# Recognising a Helical Surface: A Nanobody Against CHCHD7

The target is coiled-coil-helix-coiled-coil-helix domain-containing protein 7 from Polyphaga.

Target sequence: MKNKDAETLNPCLKEQEQTYKCFHENNFDKDACQLHIENYKTCKAFWNSVRSDRRRKGIYPLLPPVEEREHIKKEYLQAK

Starting nanobody, numbered sequentially from its first residue: EVQLVESGGGLVQAGGSLRLSCVASGITRLSAFMAWYRQPPGNERDWVATIGILGTYYADSVKGRFTVSRDNAKNTLYLQMNSLEPEDTATYYCWDENKKIWGQGTLVTVSS

Predicted structure:
């Protein structure tokens, strides 16, 4: 129950967990975990841009439901 | 300075295979999100495939035929293209999502 609520509110939960896992495995060495840190930051930036676009268009909820997120990611990749 | 250089393009018969490479030059490394796009002649650039830390993503038109991979030790991104069709004819571009840079492109021509 609590993990499902966290995933609903945090679209980057897996990316965050992988970053923490890397830190724990590598004595909190940022250089060793730089790709994971970058992955997490990129995920956050992406979903913030989705929220901003939806706010501009009047689409709610601003953070899409979990089941729509893979589709929205593919649309973003295609729109480059 | 950061540069992405694609190679491996060329002329191939329908049904054939090609492997494209994208090498990051200088002291840079590939970012967490790398992608391939292609621009068919006279058309807009289309997304082909993306590789992130946690997974890979493919456009429906190439799924099952193309495989994206990376070798971080060599700063190289790959695109294995199998079962090529004439519709795959395009200039293929490497894209670094985090740095927002494009490669120069490599032309793939698939003849019928």
């Amino acid at each position: 129950m609590k993990n499902k609520d966290a995933e609903t509110l945090n679209p980057c939960l897996k990316e965050q967990e992988q970053t923490y896992k890397c830190f724990h495995e590598n004595n909190f060495d940022k250089d060793a975990c730089q790709l994971h840190i970058e992955n997490y930051k990129t995920c956050k930036a992406f979903w913030n841009s989705v929220r901003s676009d939806r706010r501009r268009k009047g689409i709610y909820p601003l953070l899409p439901p979990v089941e729509e997120r893979e589709h929205i990611k593919k649309e973003y990749l295609q729109a480059k | 300075e950061v540069q992405l250089v694609e190679s491996g393009g060329g002329l191939v018969q329908a049904g054939g295979s090609l492997r494209l490479s994208c090498v990051a030059s200088g002291i840079t490394r590939l970012s967490a999100f790398m992608a391939w796009y292609r621009q068919p002649p006279g058309n807009e650039r289309d997304w082909v495939a993306t590789i992130g830390i946690l997974g890979t993503y493919y456009a429906d038109s190439v799924k099952g035929r193309f495989t994206v991979s990376r070798d971080n030790a060599k700063n190289t991104l790959y695109l294995q293209m199998n079962s090529l069709e004439p519709e795959d004819t395009a200039t293929y571009y490497c894209w670094d999502e985090n740095k927002k840079i494009w490669g120069q492109g490599t032309l793939v021509t698939v003849s019928s």

Every structure and every change in binding described here is the output of a computational model, not a laboratory observation.

## 1. R29→S and Y57→F

This variant pairs R29→S in CDR1 with Y57→F in CDR2, and it comes out behind the starting design in the prediction. In the starting model, binder R29 lies against target Q34, while binder Y57 rests on target L77. Serine is much shorter than arginine and probably gives up reach towards Q34. Phenylalanine keeps the aromatic ring and loses only the hydroxyl. The model offers no reliable pose for the variant, and the two effects cannot be separated. The starting design remains the best so far.

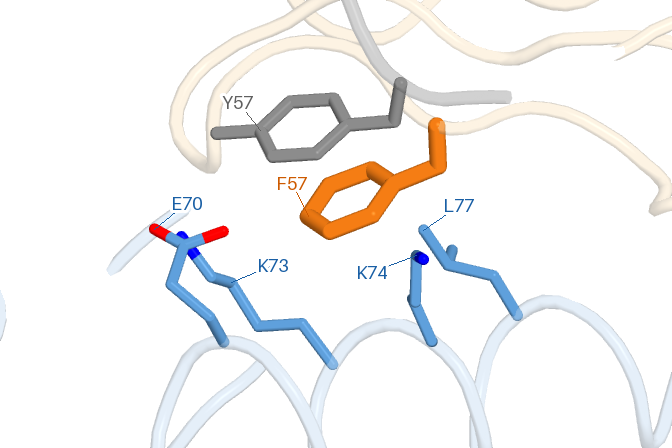
Y57→F in CDR2 near target residues E70, K73, K74 and L77, with the old side chain in gray, the new one in orange and the target in blue. Here and below, any dashes link polar atoms that lie close in one sampled model; the description keeps to bonds found in a majority of the models.

## 2. R29→S and N98→D

Here R29→S is combined with N98→D in CDR3, and predicted affinity is lower. N98 sits against target E38 and hydrogen-bonds to target T42. Aspartate is close to asparagine in size but carries a negative charge, so a likely problem is repulsion from the negative E38. The variant's own contacts are not reliably modelled, and R29→S may share the blame. The best design so far is still the starting one.

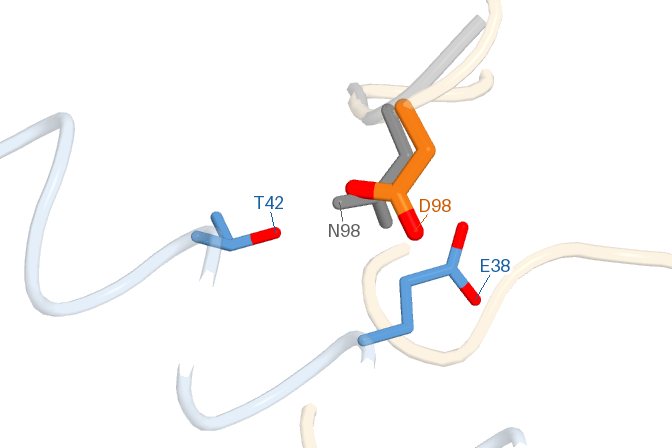
N98→D near target E38 and T42, with the variant laid onto the earlier design's pose.

## 3. R29→D

A single mutation in CDR1, R29→D, is predicted to diminish binding. It replaces a long, positive side chain with a short, negative one at the position that touches target Q34. The shorter side chain probably loses that contact, but Q34 is uncharged, so the known contacts do not show whether the reversed charge matters too. With no dependable pose for the variant, that question stays open, and the starting design keeps its place.

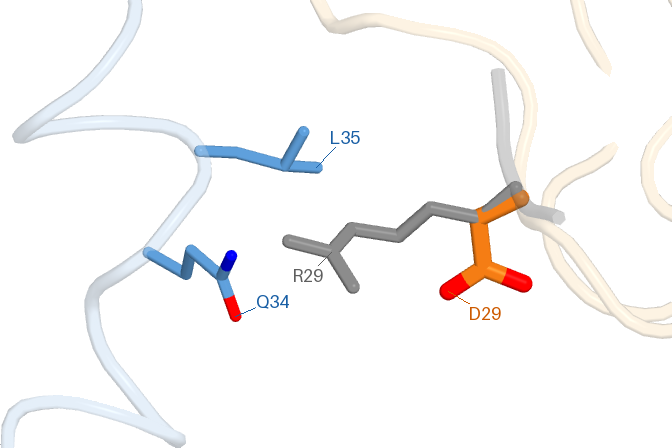
R29→D near target Q34 and L35, with the variant laid onto the earlier design's pose.

## 4. S31→E and L54→R

With S31→E in CDR1 and L54→R in CDR2, the variant is less likely to bind, by the model. S31 hydrogen-bonds to target E38, and glutamate would set a second negative charge beside it. L54 lies over target K14, E15 and Q18. Arginine there could attract E15 but would also meet the like charge of K14. Repulsion at either site is a plausible cause, though the pair was not split and the new contacts are uncertain. The best design so far is unchanged.

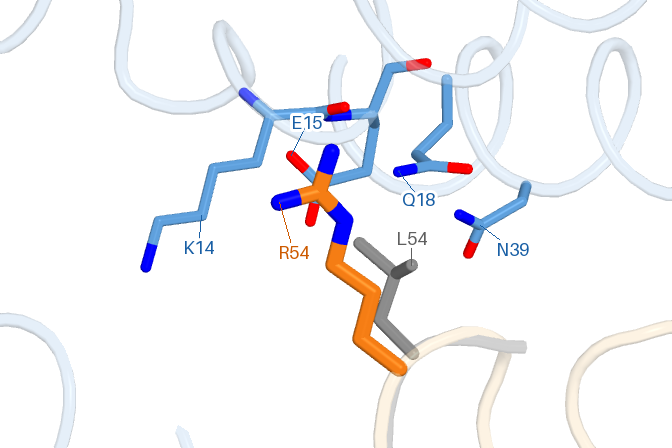
L54→R near target K14, E15, Q18 and N39, with the variant laid onto the earlier design's pose.

## 5. N98→L

N98→L, made alone in CDR3, leaves predicted binding reduced. Asparagine's polar side chain hydrogen-bonds to target T42 and also touches E38. Leucine is similar in bulk but has no polar group, so it cannot replace that hydrogen bond, which is the likeliest reason for the loss. The variant's pose is too uncertain to show what leucine touches instead. The starting design is still the one to beat.

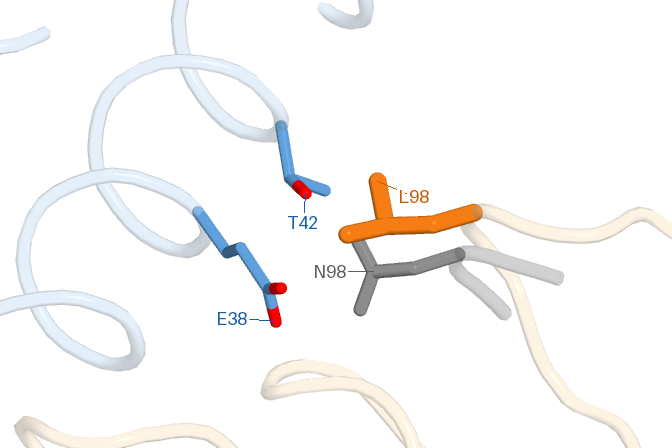
N98→L near target E38 and T42.

## 6. Y58→F and K100→R

Joining Y58→F in CDR2 to K100→R in CDR3 gives a variant that falls behind in the prediction. Y58 makes only marginal contact with target K74, so losing its hydroxyl has no obvious cost. K100 lies near target K80, positive beside positive. Arginine keeps that charge and is bulkier, so it offers no relief from the repulsion. The contacts do not clearly explain the result, and the starting design stays the best so far.

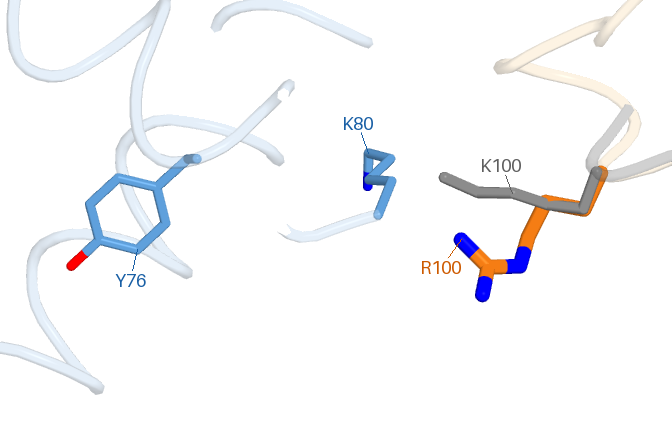
K100→R near target Y76 and K80.

## 7. A32→P and N98→D

A32→P in CDR1 and N98→D in CDR3 together lower the predicted affinity. The backbone of A32 hydrogen-bonds to target E38, and its small side chain nestles against E38 and N39. Proline restricts the backbone and may disturb that hydrogen bond, while aspartate again brings negative charge towards E38. Either change could be responsible, and no trustworthy pose separates them. The best design so far does not change.

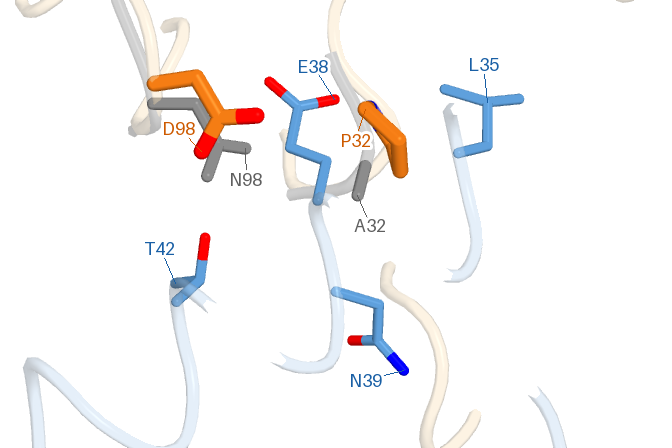
A32→P and N98→D near target L35, E38, N39 and T42, with the variant laid onto the earlier design's pose.

## 8. S31→N and A32→F

Two neighbours in CDR1 change here, S31→N and A32→F, and the model expects weaker binding. Both new side chains are larger than the old ones. S31 hydrogen-bonds to target E38, and A32 fits closely against E38 and N39, so crowding is a reasonable inference, particularly for phenylalanine in place of alanine. The modelled pose is not firm enough to confirm it. The starting design remains in front.

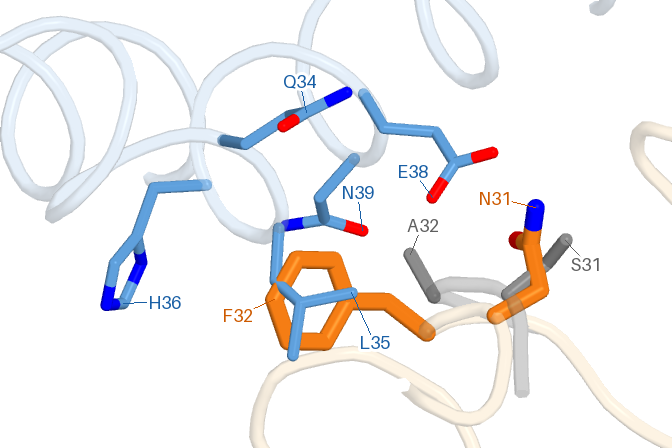
S31→N and A32→F near target Q34, L35, H36, E38 and N39, with the variant laid onto the earlier design's pose.

## 9. L30→F and N98→S

For L30→F in CDR1 with N98→S in CDR3, predicted binding is reduced. L30 only grazes target L35, so its exchange for a larger hydrophobic residue is hard to judge. Serine at 98 is still polar but shorter than asparagine, and it may not reach T42 as well. That is an inference, since the variant's contacts are unresolved and the mutations came together. The best design so far is the same.

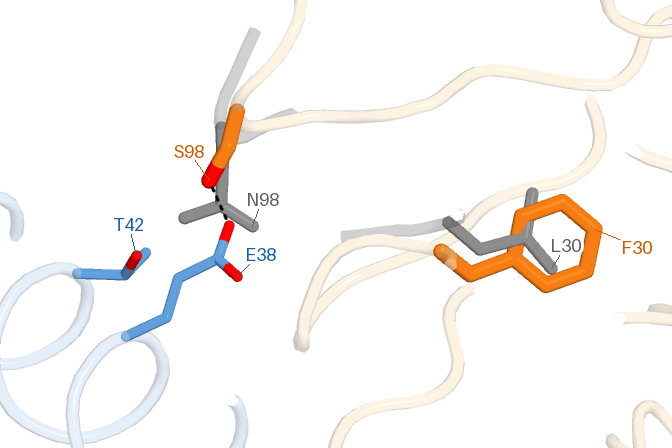
N98→S and L30→F, shown with target E38 and T42.

## 10. S31→D and Y58→M

S31→D in CDR1, made with Y58→M in CDR2, is predicted to diminish binding. Aspartate places a negative charge where serine hydrogen-bonds to the negative E38 of the target, so repulsion is the simplest explanation. Y58 has little contact to lose, just the edge of K74, but a contribution from methionine cannot be excluded. No reliable pose is available, and the starting design is retained.

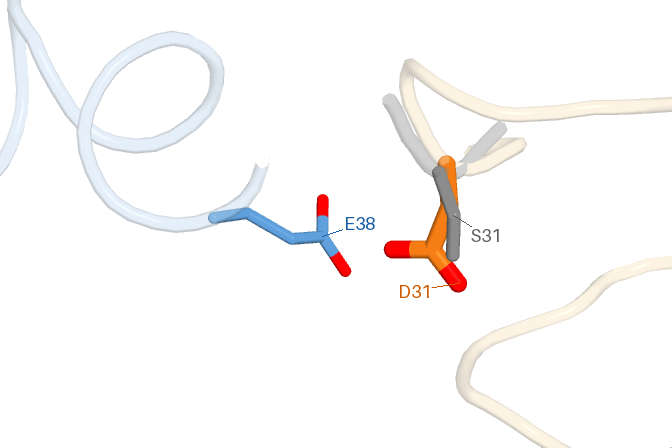
S31→D near target E38, with the variant laid onto the earlier design's pose.

## 11. Y58→A and E97→K

This variant carries Y58→A in CDR2 and E97→K in CDR3, and it comes out ahead in the prediction, becoming the best design so far. E97 had formed a salt bridge with target K80, so the gain may seem surprising. In the new model, the K97 side chain hydrogen-bonds to the backbone of Y76 and A79 and lies along Y76. These contacts plausibly repay the lost salt bridge.

A58 has no steady contact with the target. Elsewhere, binder F33 now also reaches L77, the T50 side chain hydrogen-bonds to the L77 backbone, and Y37 moves its hydrogen bond from the backbone of L77 to that of Q78. W47 loses its contact with L77, and K100 no longer crowds K80 with like charge. The two mutations were not tested apart, so their shares are unknown.

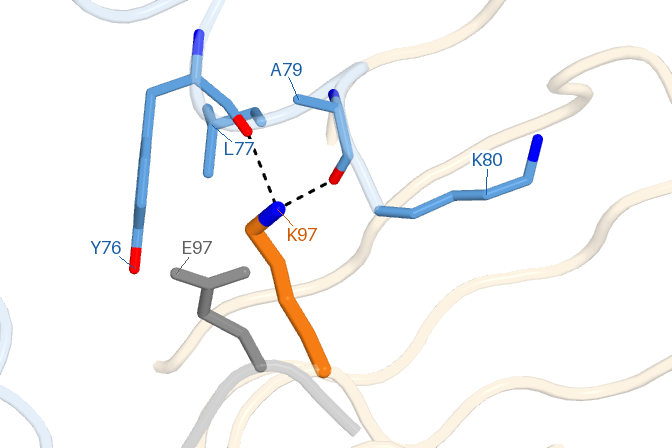
E97→K near target Y76, L77, A79 and K80.

## 12. S31→T and I53→R

S31→T in CDR1 and I53→R in CDR2 put this variant far behind the new best design in the prediction. S31 now has only slight contact with target L35 and E38, and threonine is a modest enlargement. I53, by contrast, rests on L35 and N39. Replacing its hydrophobic side chain with a long, charged one probably sacrifices the fit against L35. That makes I53→R the likelier culprit, though the pair leaves this unproven. The variant from the previous section remains the best so far.

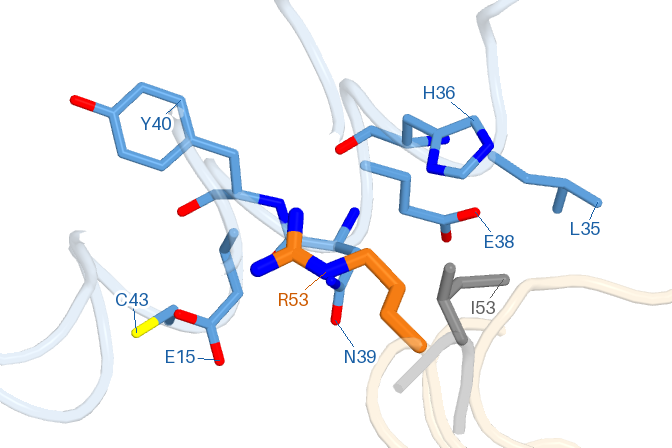
I53→R near target E15, L35, H36, E38, N39, Y40 and C43, with the variant laid onto the earlier design's pose.

## 13. F33→Q

On its own, F33→Q in CDR1 makes predicted affinity much lower. F33 lies against target N39, T42 and L77. Glutamine is polar and lacks the aromatic ring, so it is poorly suited to replace the broad hydrophobic contact, especially with L77. Its new contacts are not dependably modelled, but as a single mutation it accounts for the whole predicted loss. The best design so far keeps F33.

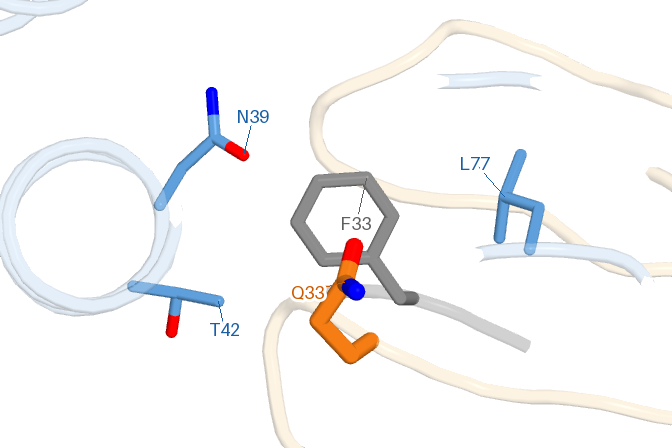
F33→Q near target N39, T42 and L77.

## 14. F33→Y

F33→Y, at the same CDR1 position, is predicted to boost binding and gives a new best design so far. Tyrosine keeps the aromatic ring, which still rests on target T42 and L77, and adds a hydroxyl. The modelled side chain now hydrogen-bonds to N39, which phenylalanine could only touch. Retaining the ring while gaining a polar partner is the probable source of the improvement.

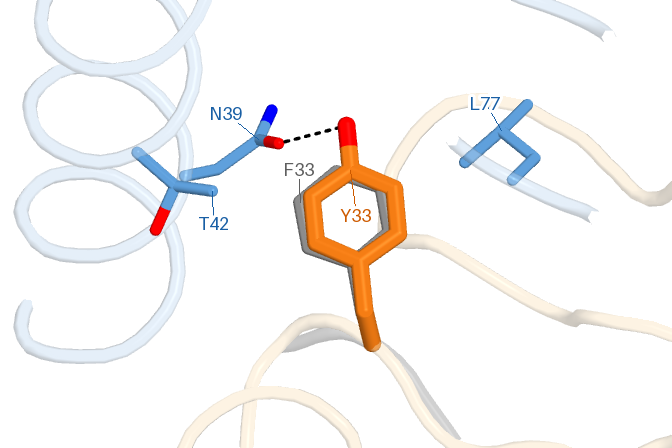
F33→Y near target N39, T42 and L77.

## 15. R29→G and Y57→V

With R29→G in CDR1 and Y57→V in CDR2, the variant is more likely to bind, by the model, and takes over as the best design so far. R29 had been lying against target L35, and G29 has no steady contact at all. V57 still rests on L77, as tyrosine did, with a smaller hydrophobic side chain. Perhaps valine suits L77 better, but the contacts do not show why the pair helps or which mutation matters. The arginine contact, at least, appears dispensable in this combination.

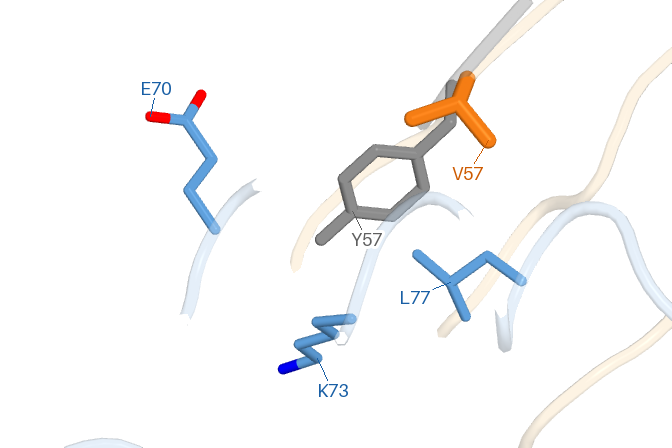
Y57→V near target E70, K73 and L77.

## 16. S31→R and K100→E

S31→R in CDR1 with K100→E in CDR3 leaves predicted binding greatly reduced. Charge alone might suggest otherwise, as arginine would approach target E38 and glutamate would approach K80. However, the K100 side chain now hydrogen-bonds to the backbone of K80, and the shorter glutamate may not preserve that bond. Arginine is also far bulkier than serine. With no firm pose and two mutations at once, the cause stays open, and the previous variant is still the best.

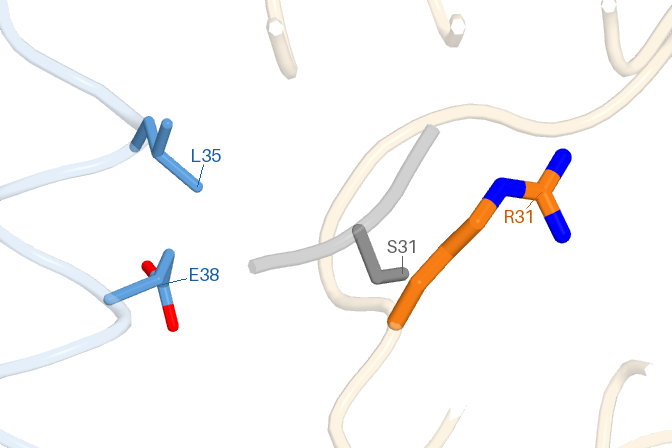
S31→R near target L35 and E38.

## The final design

The overall best is the variant with R29→G, F33→Y, Y57→V, Y58→A and E97→K relative to the start. Its predicted binding is far better than the starting design's, and its modelled interface carries moderate confidence.

Final nanobody: EVQLVESGGGLVQAGGSLRLSCVASGITGLSAYMAWYRQPPGNERDWVATIGILGTVAADSVKGRFTVSRDNAKNTLYLQMNSLEPEDTATYYCWDKNKKIWGQGTLVTVSS

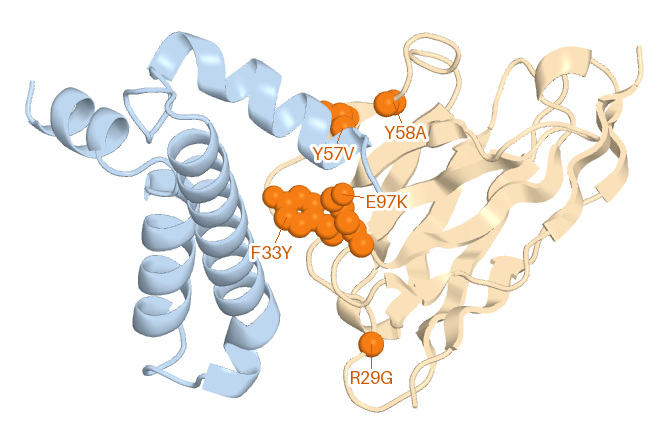
The whole final complex, with the target in pale blue, the binder in pale orange and the side chains that differ from the start as orange spheres.

## What this target wants from a binder

The predictions favor a binder that lies against the target's L35 to T42 helical stretch and grips its end from Y76 to K80.

Binder position 33 gives the clearest lesson, because both of its mutations were made alone: it wants an aromatic ring, preferably tyrosine, which can also hydrogen-bond to N39. Position 98 favors asparagine, neutral, polar and long enough to reach T42. Leucine fails there alone, while aspartate and serine fail only in company.

Near E38, small residues are favored. A32 offers a backbone hydrogen bond, and every replacement tried at S31 was larger and ranked lower, though always beside another mutation. In CDR2, hydrophobic side chains suit positions 53, 54 and 57, facing L35, the E15 and Q18 surface, and L77. Arginine at 53 or 54 is best avoided, with the caution that neither was tested alone.

At the target's end, lysine at 97 can hydrogen-bond to the backbone of Y76 and A79, and lysine at 100 to that of K80. Y37 and T50 make similar side-chain bonds to the backbone of Q78 and L77, but neither was ever mutated, so their value is inferred from contacts alone. Position 29 tolerates glycine in the best design, whereas aspartate there is predicted to hurt.

The broader lesson is that matching opposite charges is not enough: the predictions favor losing one salt bridge to K80 when lysine gains backbone hydrogen bonds nearby.